The surface this binder covers is a largely helical patch on a RidA family protein from Bacteroidota, where exposed hydrophobic side chains sit among polar and charged ones. The structures and outcomes here all come from prediction, not from measurement at the bench.

The target sequence: MQKQSFDPWVWGKSTNSAQAVEVTDVKGTLYCSGQVAIDENGVPSNEDMRSQLIQTIKNLEKLISESGYESKNIVRLNVYTTSVNDFFSTCMDVYVPFLKTNGIEQATTLLEVKGLFATLTVELEATVVK

The starting design, an 85-residue minibinder: MIIVYTTDNNGNDAEIEIDDDDEVYVTFDDGTELEEQSGLVRTSEEDGSIASAYFLDADGNEWSLFVVRKGDDEYTATLFEVDAN

The predicted pose of the binder on its target:
């Protein structure tokens, strides 16, 4: 697998998002269901959005690893939140380091949605390649 | 002119200043300053607007800043070193 990211504008650096990601010679593609802050017994978190994002990332990393893929090879990551302002106010110092520390170069769409499962406030949807 | 105080992801307190020309200054309590790289990028000048900027410190470490306008003279700031563990 060969991966190339395109980031023609400096304003994307603060969010770690590429404007496009090209992949070639793909050996496999993992389409993840959206991950949320649900524990191993299916119980949704009642914590704040930042805590939910931390749990969501752990769930996503576990899913990817157990599927035989690597988080560094996330090529698309969509973010769904019930409040964009709360996400940017409380989550960016978790979200951006997660991406940077794993060496992720991803295309992203970030959307505000009316609701997610139960009372959850954030959801991550990844596409991973190998 | 906007002045916002925050604590970074390493537990250090900082002052964020955005002047009337949208120049952004980050100064830690020990007097250390970050070097702005991107200029200030903002979604709007309305309530709920999000502004962001990208910086380097003296050692070349990467820093991000997000400022959310909550209302008149009410802002939140999230300042963090991108690769801090």
């Amino acid at each position: 697998m060969q991966k190339q990211s395109f980031d023609p504008w400096v304003w994307g650096k603060s969010t770690n998002s590429a404007q496009a990601v090209e992949v070639t010679d793909v050996k496999g593609t993992l389409y993840c269901s959206g991950q949320v802050a649900i524990d191993e017994n299916g119980v949704p978190s009642n914590e704040d959005m930042r805590s939910q994002l931390i749990q969501t990332i752990k769930n996503l990393e576990k899913l990817i690893s157990e599927s035989g893929y690597e988080s560094k090879n996330i090529v698309r990551l969509n973010v769904y939140t019930t409040s964009v302002n709360d996400f940017f106010s409380t989550c960016m110092d978790v979200y951006v380091p997660f991406l940077k520390t794993n060496g992720i170069e991803q295309a992203t769409t970030l959307l505000e949605v009316k609701g997610l499962f139960a009372t959850l406030t954030v959801e991550l949807e990844a596409t991973v390649v190998k | 002119m906007i002045i916002v105080y925050t604590t970074d992801n390493n537990g250090n307190d900082a002052e964020i200043e955005i002047d009337d020309d949208d120049e952004v200054y980050v100064t830690f309590d020990d007097g250390t300053e970050l070097e702005e790289q991107s200029g200030l990028v903002r979604t709007s000048e309305e309530d709920g607007s999000i502004a962001s900027a990208y910086f380097l410190d003296a050692d070349g470490n990467e820093w991000s800043l997000f400022v959310v306008r909550k209302g008149d003279d009410e802002y939140t700031a999230t300042l963090f070193e991108v690769d801090a563990n």

At the outset, binder strands 6 and 7 and nearby loops lie against the target between Asn85 and Lys100. Each variant is built on and compared with the baseline, the best design so far.

## Variant 1: I50P

Binder Ile50, in a loop, rests on target Phe88. Carrying I50P, the binder is predicted to attach about as firmly as before, so the baseline stands. Proline keeps that contact and adds target Asn85; its nonpolar ring seems an adequate substitute for isoleucine.

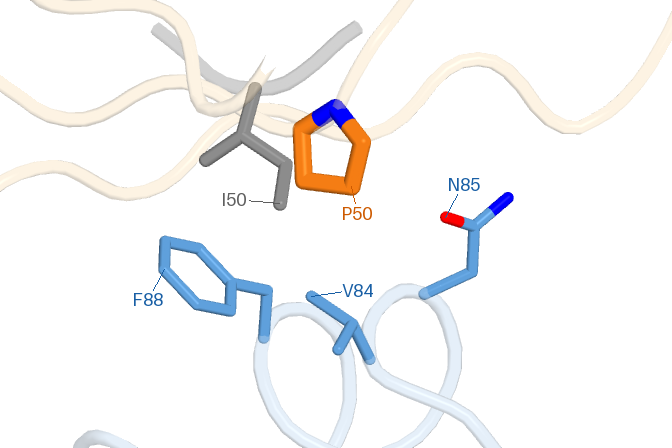
I50P beside target Val84, Asn85 and Phe88, with the old side chain gray, the new one orange and target residues blue. Throughout, dashed lines are the polar contacts of just the one model drawn; the text counts only contacts that most of the models share.

## Variant 2: F80L

Binder Phe80, on strand 7, lies across target Met92, Asp93, Val96 and Pro97. Put simply, F80L makes the modelled binder stick more tightly, and it enters the baseline. Leucine keeps all but Pro97. Binder Thr78 loses its hydrogen bond and packing, but binder Ile50, Tyr54 and Ser64 pick up target Val84, Ser14 and Asn16, respectively. The smaller hydrophobe may let the sheet settle differently.

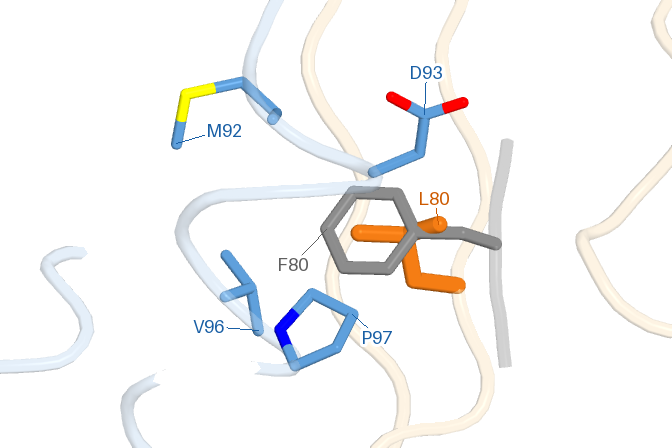
F80L with target Met92, Asp93, Val96 and Pro97.

## Variant 3: V68L

Binder Val68, on strand 6, sits against target Phe88 and Ser89. Swapping in V68L leaves a far weaker binder by prediction, and valine stays. No reliable docking emerges. Presumably the spot is too tight for an extra carbon, and β-branched valine also suits a strand better.

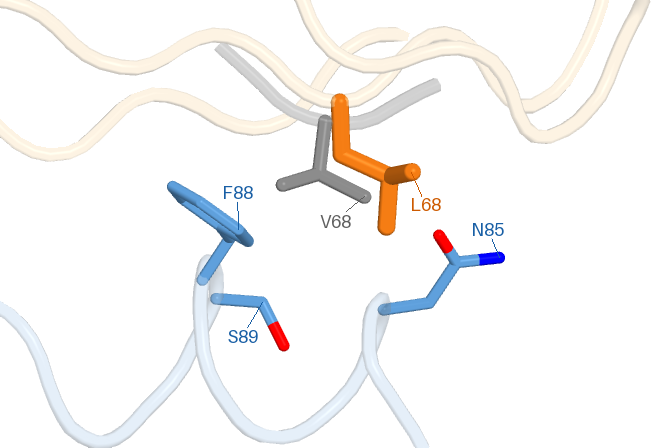
V68L with target Asn85, Phe88 and Ser89.

## Variant 4: Y54H/D83Y

Binder Tyr54, on strand 5, leans on target Lys13 and Ser14, while loop residue Asp83 now has no lasting contact. For Y54H/D83Y, predicted binding is up, and both mutations are carried forward. His54 keeps the same partners and Tyr83 lies against target Lys100, though binder Leu80 loses target Met92 and binder Val82 loses target Val96. A ring along the lysine's aliphatic stem is a plausible gain, but neither mutation is tested alone.

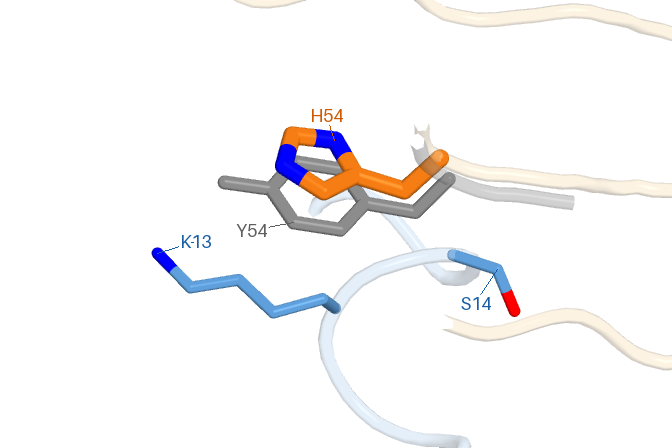
Y54H with target Lys13 and Ser14.

## Variant 5: S38E

Binder Ser38, on strand 4, touches target Val10 and hydrogen-bonds to its backbone. S38E is expected to leave binding essentially alone, and is not kept. Glutamate retains the packing without the hydrogen bond, which suggests that bond is dispensable.

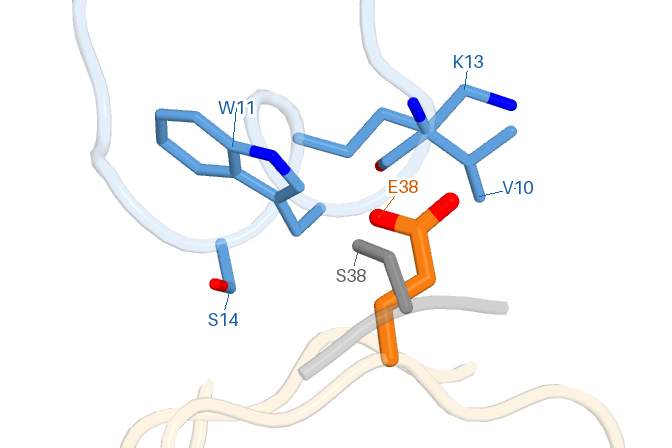
S38E with target Val10, Trp11, Lys13 and Ser14.

## Variant 6: L40H/D47Q

Binder Leu40, on strand 4, grazes target Trp11 and Ser14; Asp47, in a loop, holds no partner. With L40H/D47Q, the binder should attach much less firmly, according to the prediction, and the baseline is unchanged. His40 hydrogen-bonds to target Ser14, but binder His54 loses that residue, and Gln47 only brushes target Asn85. A polar ring near the tryptophan may be unwelcome, though these small shifts hardly explain so large a drop.

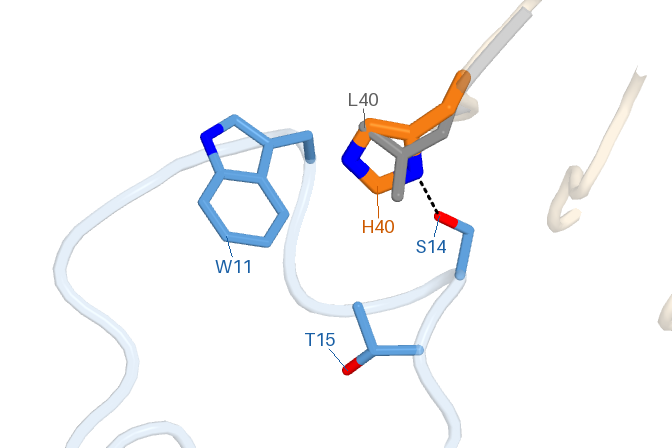
L40H with target Trp11, Ser14 and Thr15.

## Variant 7: D47T/Y83F

Binder Asp47 makes no consistent contact, and Tyr83 lies on target Lys100. D47T/Y83F makes the binder stick less tightly in the model, so it is dropped. Thr47 finds no partner, Phe83 only skims target Lys100 and Thr101, and binder Ser38 stops packing against target Val10. The tyrosine hydroxyl may help seat the ring, although D47T could share the blame.

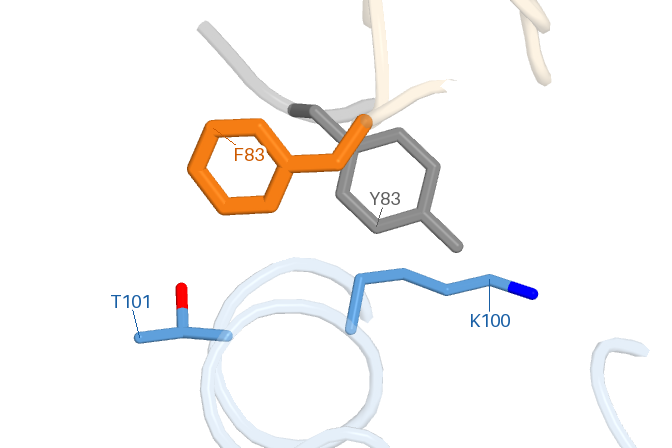
Y83F with target Lys100 and Thr101.

## Variant 8: S64T/F66Q

On strand 6, binder Ser64 just reaches target Asn16, while Phe66 spans target Phe88, Met92 and Val96. Introducing S64T/F66Q gives a much weaker predicted binder, and neither mutation is kept. The complex no longer has a dependable arrangement. The likelier culprit is Gln66, which offers a polar amide to three hydrophobic side chains.

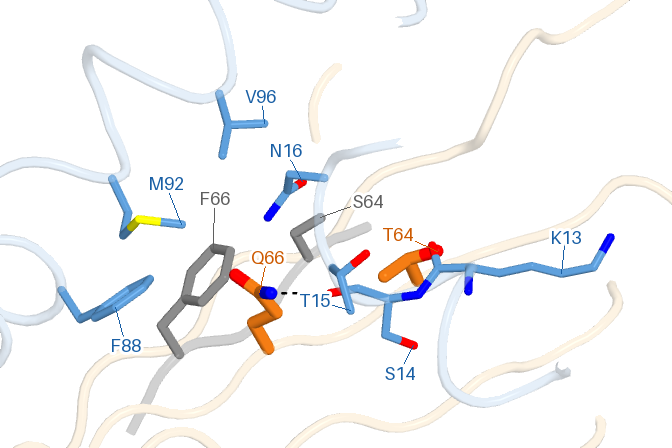
F66Q and S64T with target Lys13 to Asn16, Phe88, Met92 and Val96.

## Variant 9: A53E/L80Q

Binder Ala53, on strand 5, lightly touches target Ser14, and Leu80 covers target Asp93 and Val96. The call for A53E/L80Q is that computed binding is sharply down; the baseline holds. The binder cannot be placed with confidence. Glutamine is close to leucine in size, so its polarity beside target Val96 is a reasonable suspect, as is the new charge at binder position 53.

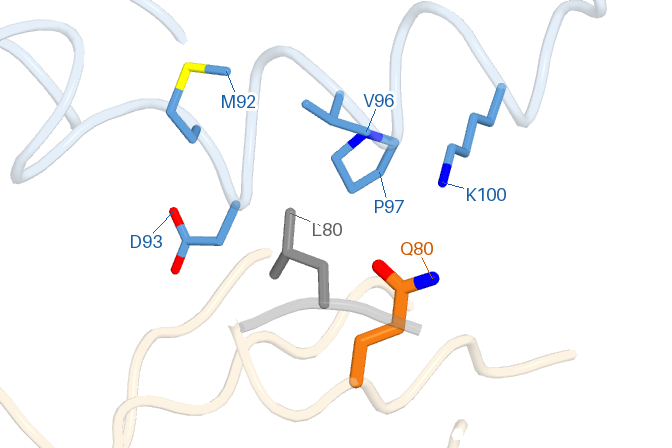
L80Q with target Met92, Asp93, Val96, Pro97 and Lys100.

## Variant 10: A53V/H54Q

Binder Ala53 grazes target Ser14, and His54 rests on target Lys13 and Ser14. Consider A53V/H54Q, which is predicted to worsen binding and is set aside. Val53 has no stable contact, and Gln54 merely brushes target Lys13, Ser14 and Asn16. A new hydrogen bond from the backbone of binder Gly39 to target Ser14 does not compensate. A flat ring at position 54 probably packs better than a flexible amide.

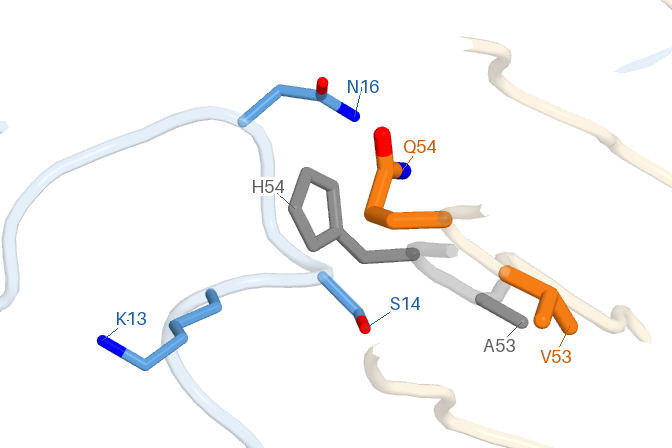
H54Q and A53V with target Lys13, Ser14 and Asn16.

## Variant 11: S38N/G48D

Binder Ser38 packs against and hydrogen-bonds to target Val10; Gly48, in a loop, just meets target Asn85. Carrying S38N/G48D, the binder is expected to attach less firmly, so both are discarded. Asn38 keeps only the packing, Asp48 makes no lasting contact, and binder His54 loses target Ser14. Since S38E gives up the same hydrogen bond harmlessly, suspicion leans toward replacing the flexible glycine.

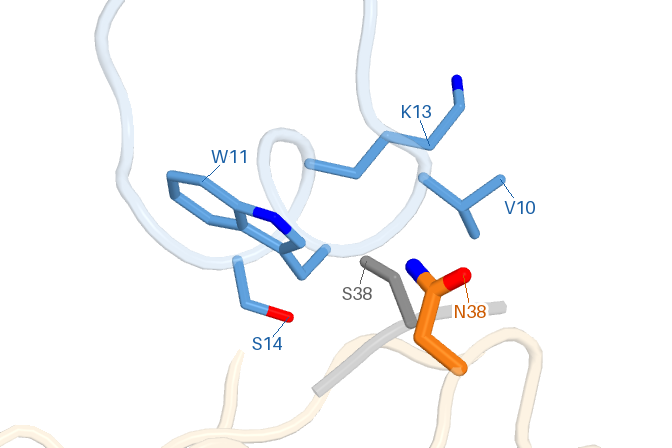
S38N with target Val10, Trp11, Lys13 and Ser14.

## Variant 12: S52M/H54Y

On strand 5, binder Ser52 is in marginal contact with target Ser14, and His54 sits on target Lys13 and Ser14. In short, S52M/H54Y tightens predicted binding and becomes the baseline. Met52 reaches target Phe88, while the restored Tyr54 keeps histidine's partners. Extra hydrophobic cover on the phenylalanine is the natural reading, though the two mutations are not separated.

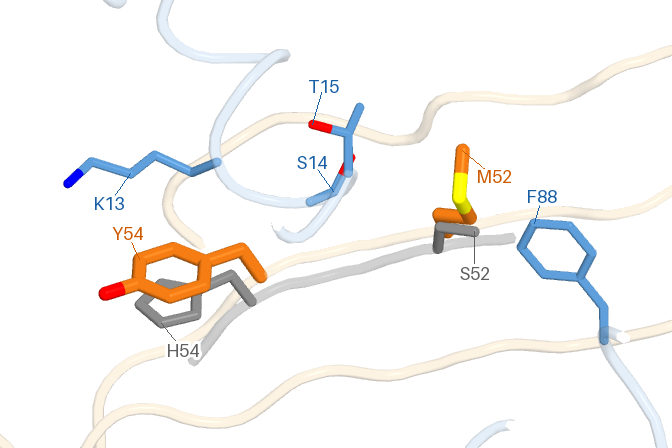
H54Y and S52M with target Lys13, Ser14, Thr15 and Phe88.

## Variant 13: G48N/V68H/Y83Q

Binder Gly48 grazes target Asn85, Val68 nestles against target Asn85, Phe88 and Ser89, and Tyr83 lies along target Lys100. Swapping in G48N/V68H/Y83Q leaves a far weaker binder in the prediction, and the baseline stays. Asn48 packs against target Asn85 and His68 keeps valine's partners, but Gln83 only skims target Lys100 and Thr101. Among other shifts, binder Ile50 loses target Phe88 and binder Arg69 loses its backbone hydrogen bond to target Asn85. Crowding at position 68 would fit the V68L result, though any of the three may contribute.

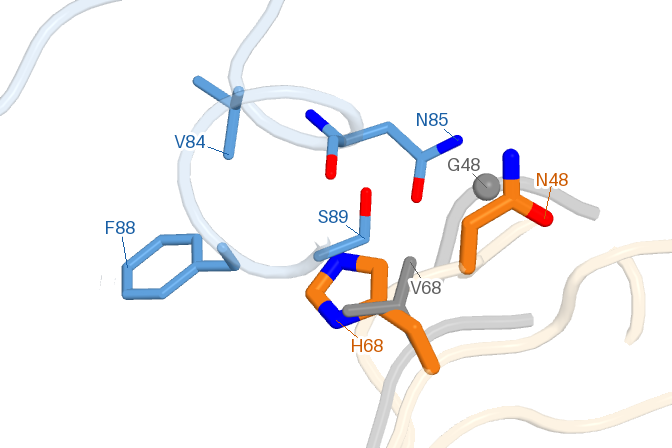
V68H and G48N with target Val84, Asn85, Phe88 and Ser89.

## Variant 14: N12D/L40I/I50P

Binder Asn12, on strand 2, and Leu40 have no steady partners here, while Ile50 touches target Val84 and Phe88. For N12D/L40I/I50P, modelled binding is up, and all three join the baseline. Asp12 stays out of contact, Pro50 keeps target Phe88, and Ile40 takes over target Trp11 from binder Val41. Binder Ser38 regains its hydrogen bond to target Val10. I50P alone was neutral earlier, so isoleucine against the tryptophan is an appealing but unproven explanation.

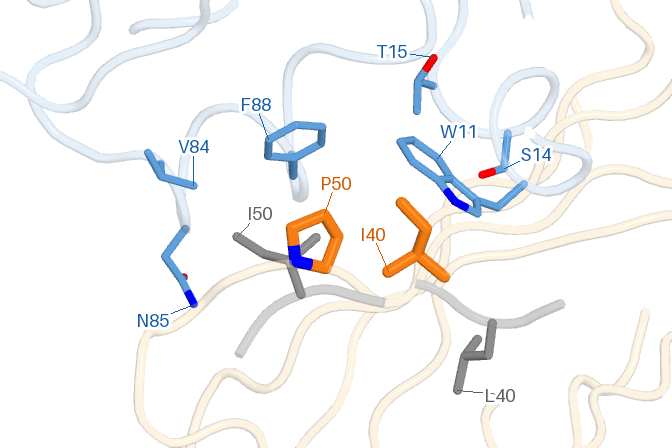
I50P and L40I with target Trp11, Ser14, Thr15, Val84, Asn85 and Phe88.

## Variant 15: I3T

Binder Ile3, on strand 1, has no regular contact with the target. I3T leaves predicted binding about where it is and is not adopted. Threonine makes no contact either, and probably preserves the strand because it too is β-branched.

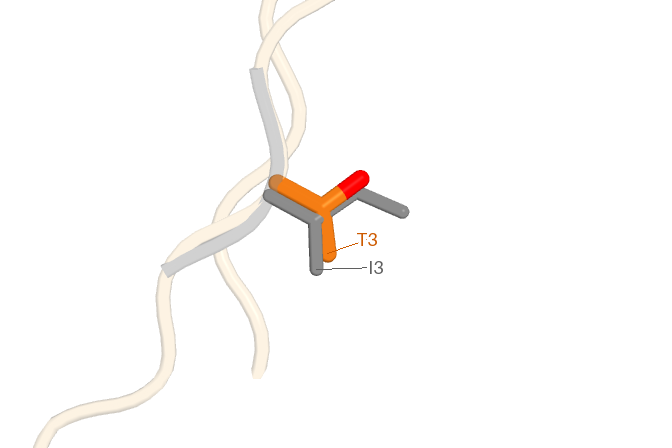
I3T, with no target residue near enough to draw.

## Variant 16: P50A/R69V

Binder Pro50 rests on target Phe88, and the backbone of Arg69, on strand 6, hydrogen-bonds to target Asn85. With P50A/R69V, the binder is computed to attach far less firmly, so the baseline stands. Ala50 loses its contact, Val69 only brushes target Asn85, and binder Lys70 also loses its hydrogen bond to that asparagine. Binder Ser38 gains target Trp11, but loosening around target Asn85 and Phe88 seems to outweigh it.

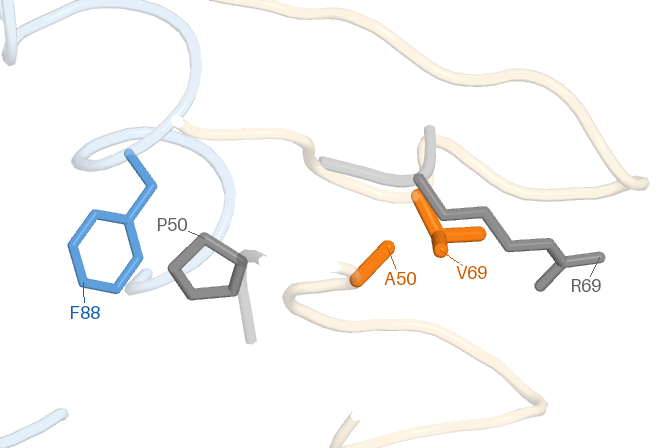
R69V and P50A with target Phe88.

## Variant 17: V68L/T78Y

Binder Val68 contacts target Asn85, Phe88 and Ser89, and Thr78, on strand 7, touches target Met92. Put simply, V68L/T78Y is predicted to stick much less tightly, and it is dropped. No convincing complex forms in the model. V68L did the same alone on an earlier baseline, so this says little about tyrosine at position 78.

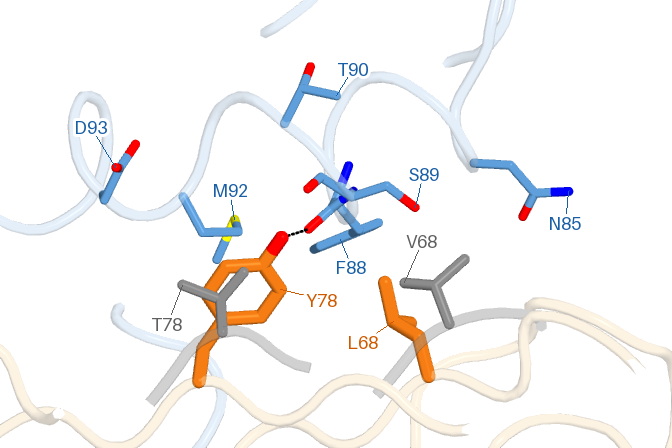
T78Y and V68L with target Asn85, Phe88, Ser89, Thr90, Met92 and Asp93.

## Variant 18: P50M/F66T/L80W

Binder Pro50 meets target Phe88, Phe66 covers target Phe88, Met92 and Val96, and Leu80 lies on target Asp93 and Val96. Introducing P50M/F66T/L80W should leave a much weaker binder, by prediction, and none of the three is kept. The binder's placement becomes uncertain. Threonine probably cannot cover the hydrophobic patch, and tryptophan may be too bulky where leucine outdid phenylalanine, but the effects cannot be untangled.

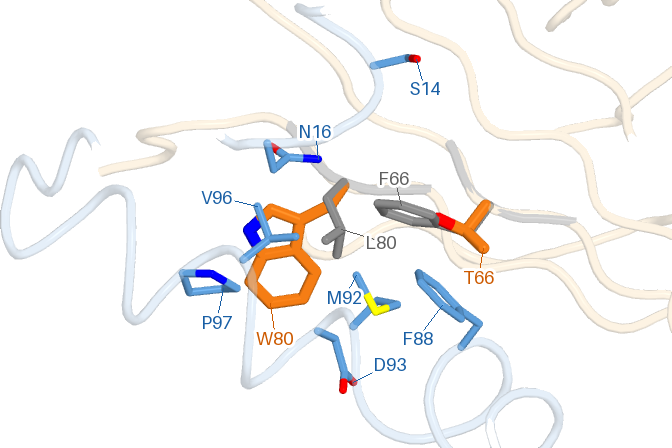
L80W and F66T, overlaid on the baseline's pose, with target Ser14, Asn16, Phe88, Met92, Asp93, Val96 and Pro97.

## The final design

The best design is variant 14, which differs from the start by N12D/L40I/I50P/S52M/F80L/D83Y. It is predicted to bind far better than the starting design, with a confidently modelled interface.

Its sequence: MIIVYTTDNNGDDAEIEIDDDDEVYVTFDDGTELEEQSGIVRTSEEDGSPAMAYFLDADGNEWSLFVVRKGDDEYTATLLEVYAN

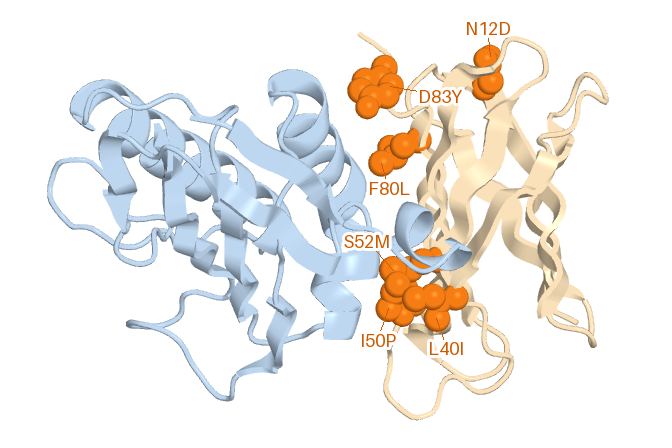
The final complex, with the target pale blue, the binder pale orange and side chains that differ from the start as orange spheres.

## What this target wants

The predictions favor close-fitting hydrophobic cover over target Phe88, Met92 and Val96. The binder supplies it with an aromatic Phe66, a compact Val68, a medium-sized Leu80, and proline or isoleucine at position 50. Met52 arrives with an improvement, although its contact with target Phe88 does not persist in the final model. Alongside, binder Lys70 forms a salt bridge with target Asp86 and hydrogen-bonds to target Asn85 and Ser89, while the backbone of binder Arg69 also holds target Asn85.

At the edges, the favored designs put an aliphatic side chain at binder position 40 against target Trp11, a ring at 54 against target Lys13 and Ser14, and tyrosine at 83 along target Lys100. Binder Glu62 and Ser64 add polar links to target Lys13 and Asn16.

The clearest thing to avoid is a larger residue at binder position 68. Polar replacements at 40, 66 and 80, and loss of Gly48, also accompany weaker predicted binding, though always in combination with other mutations.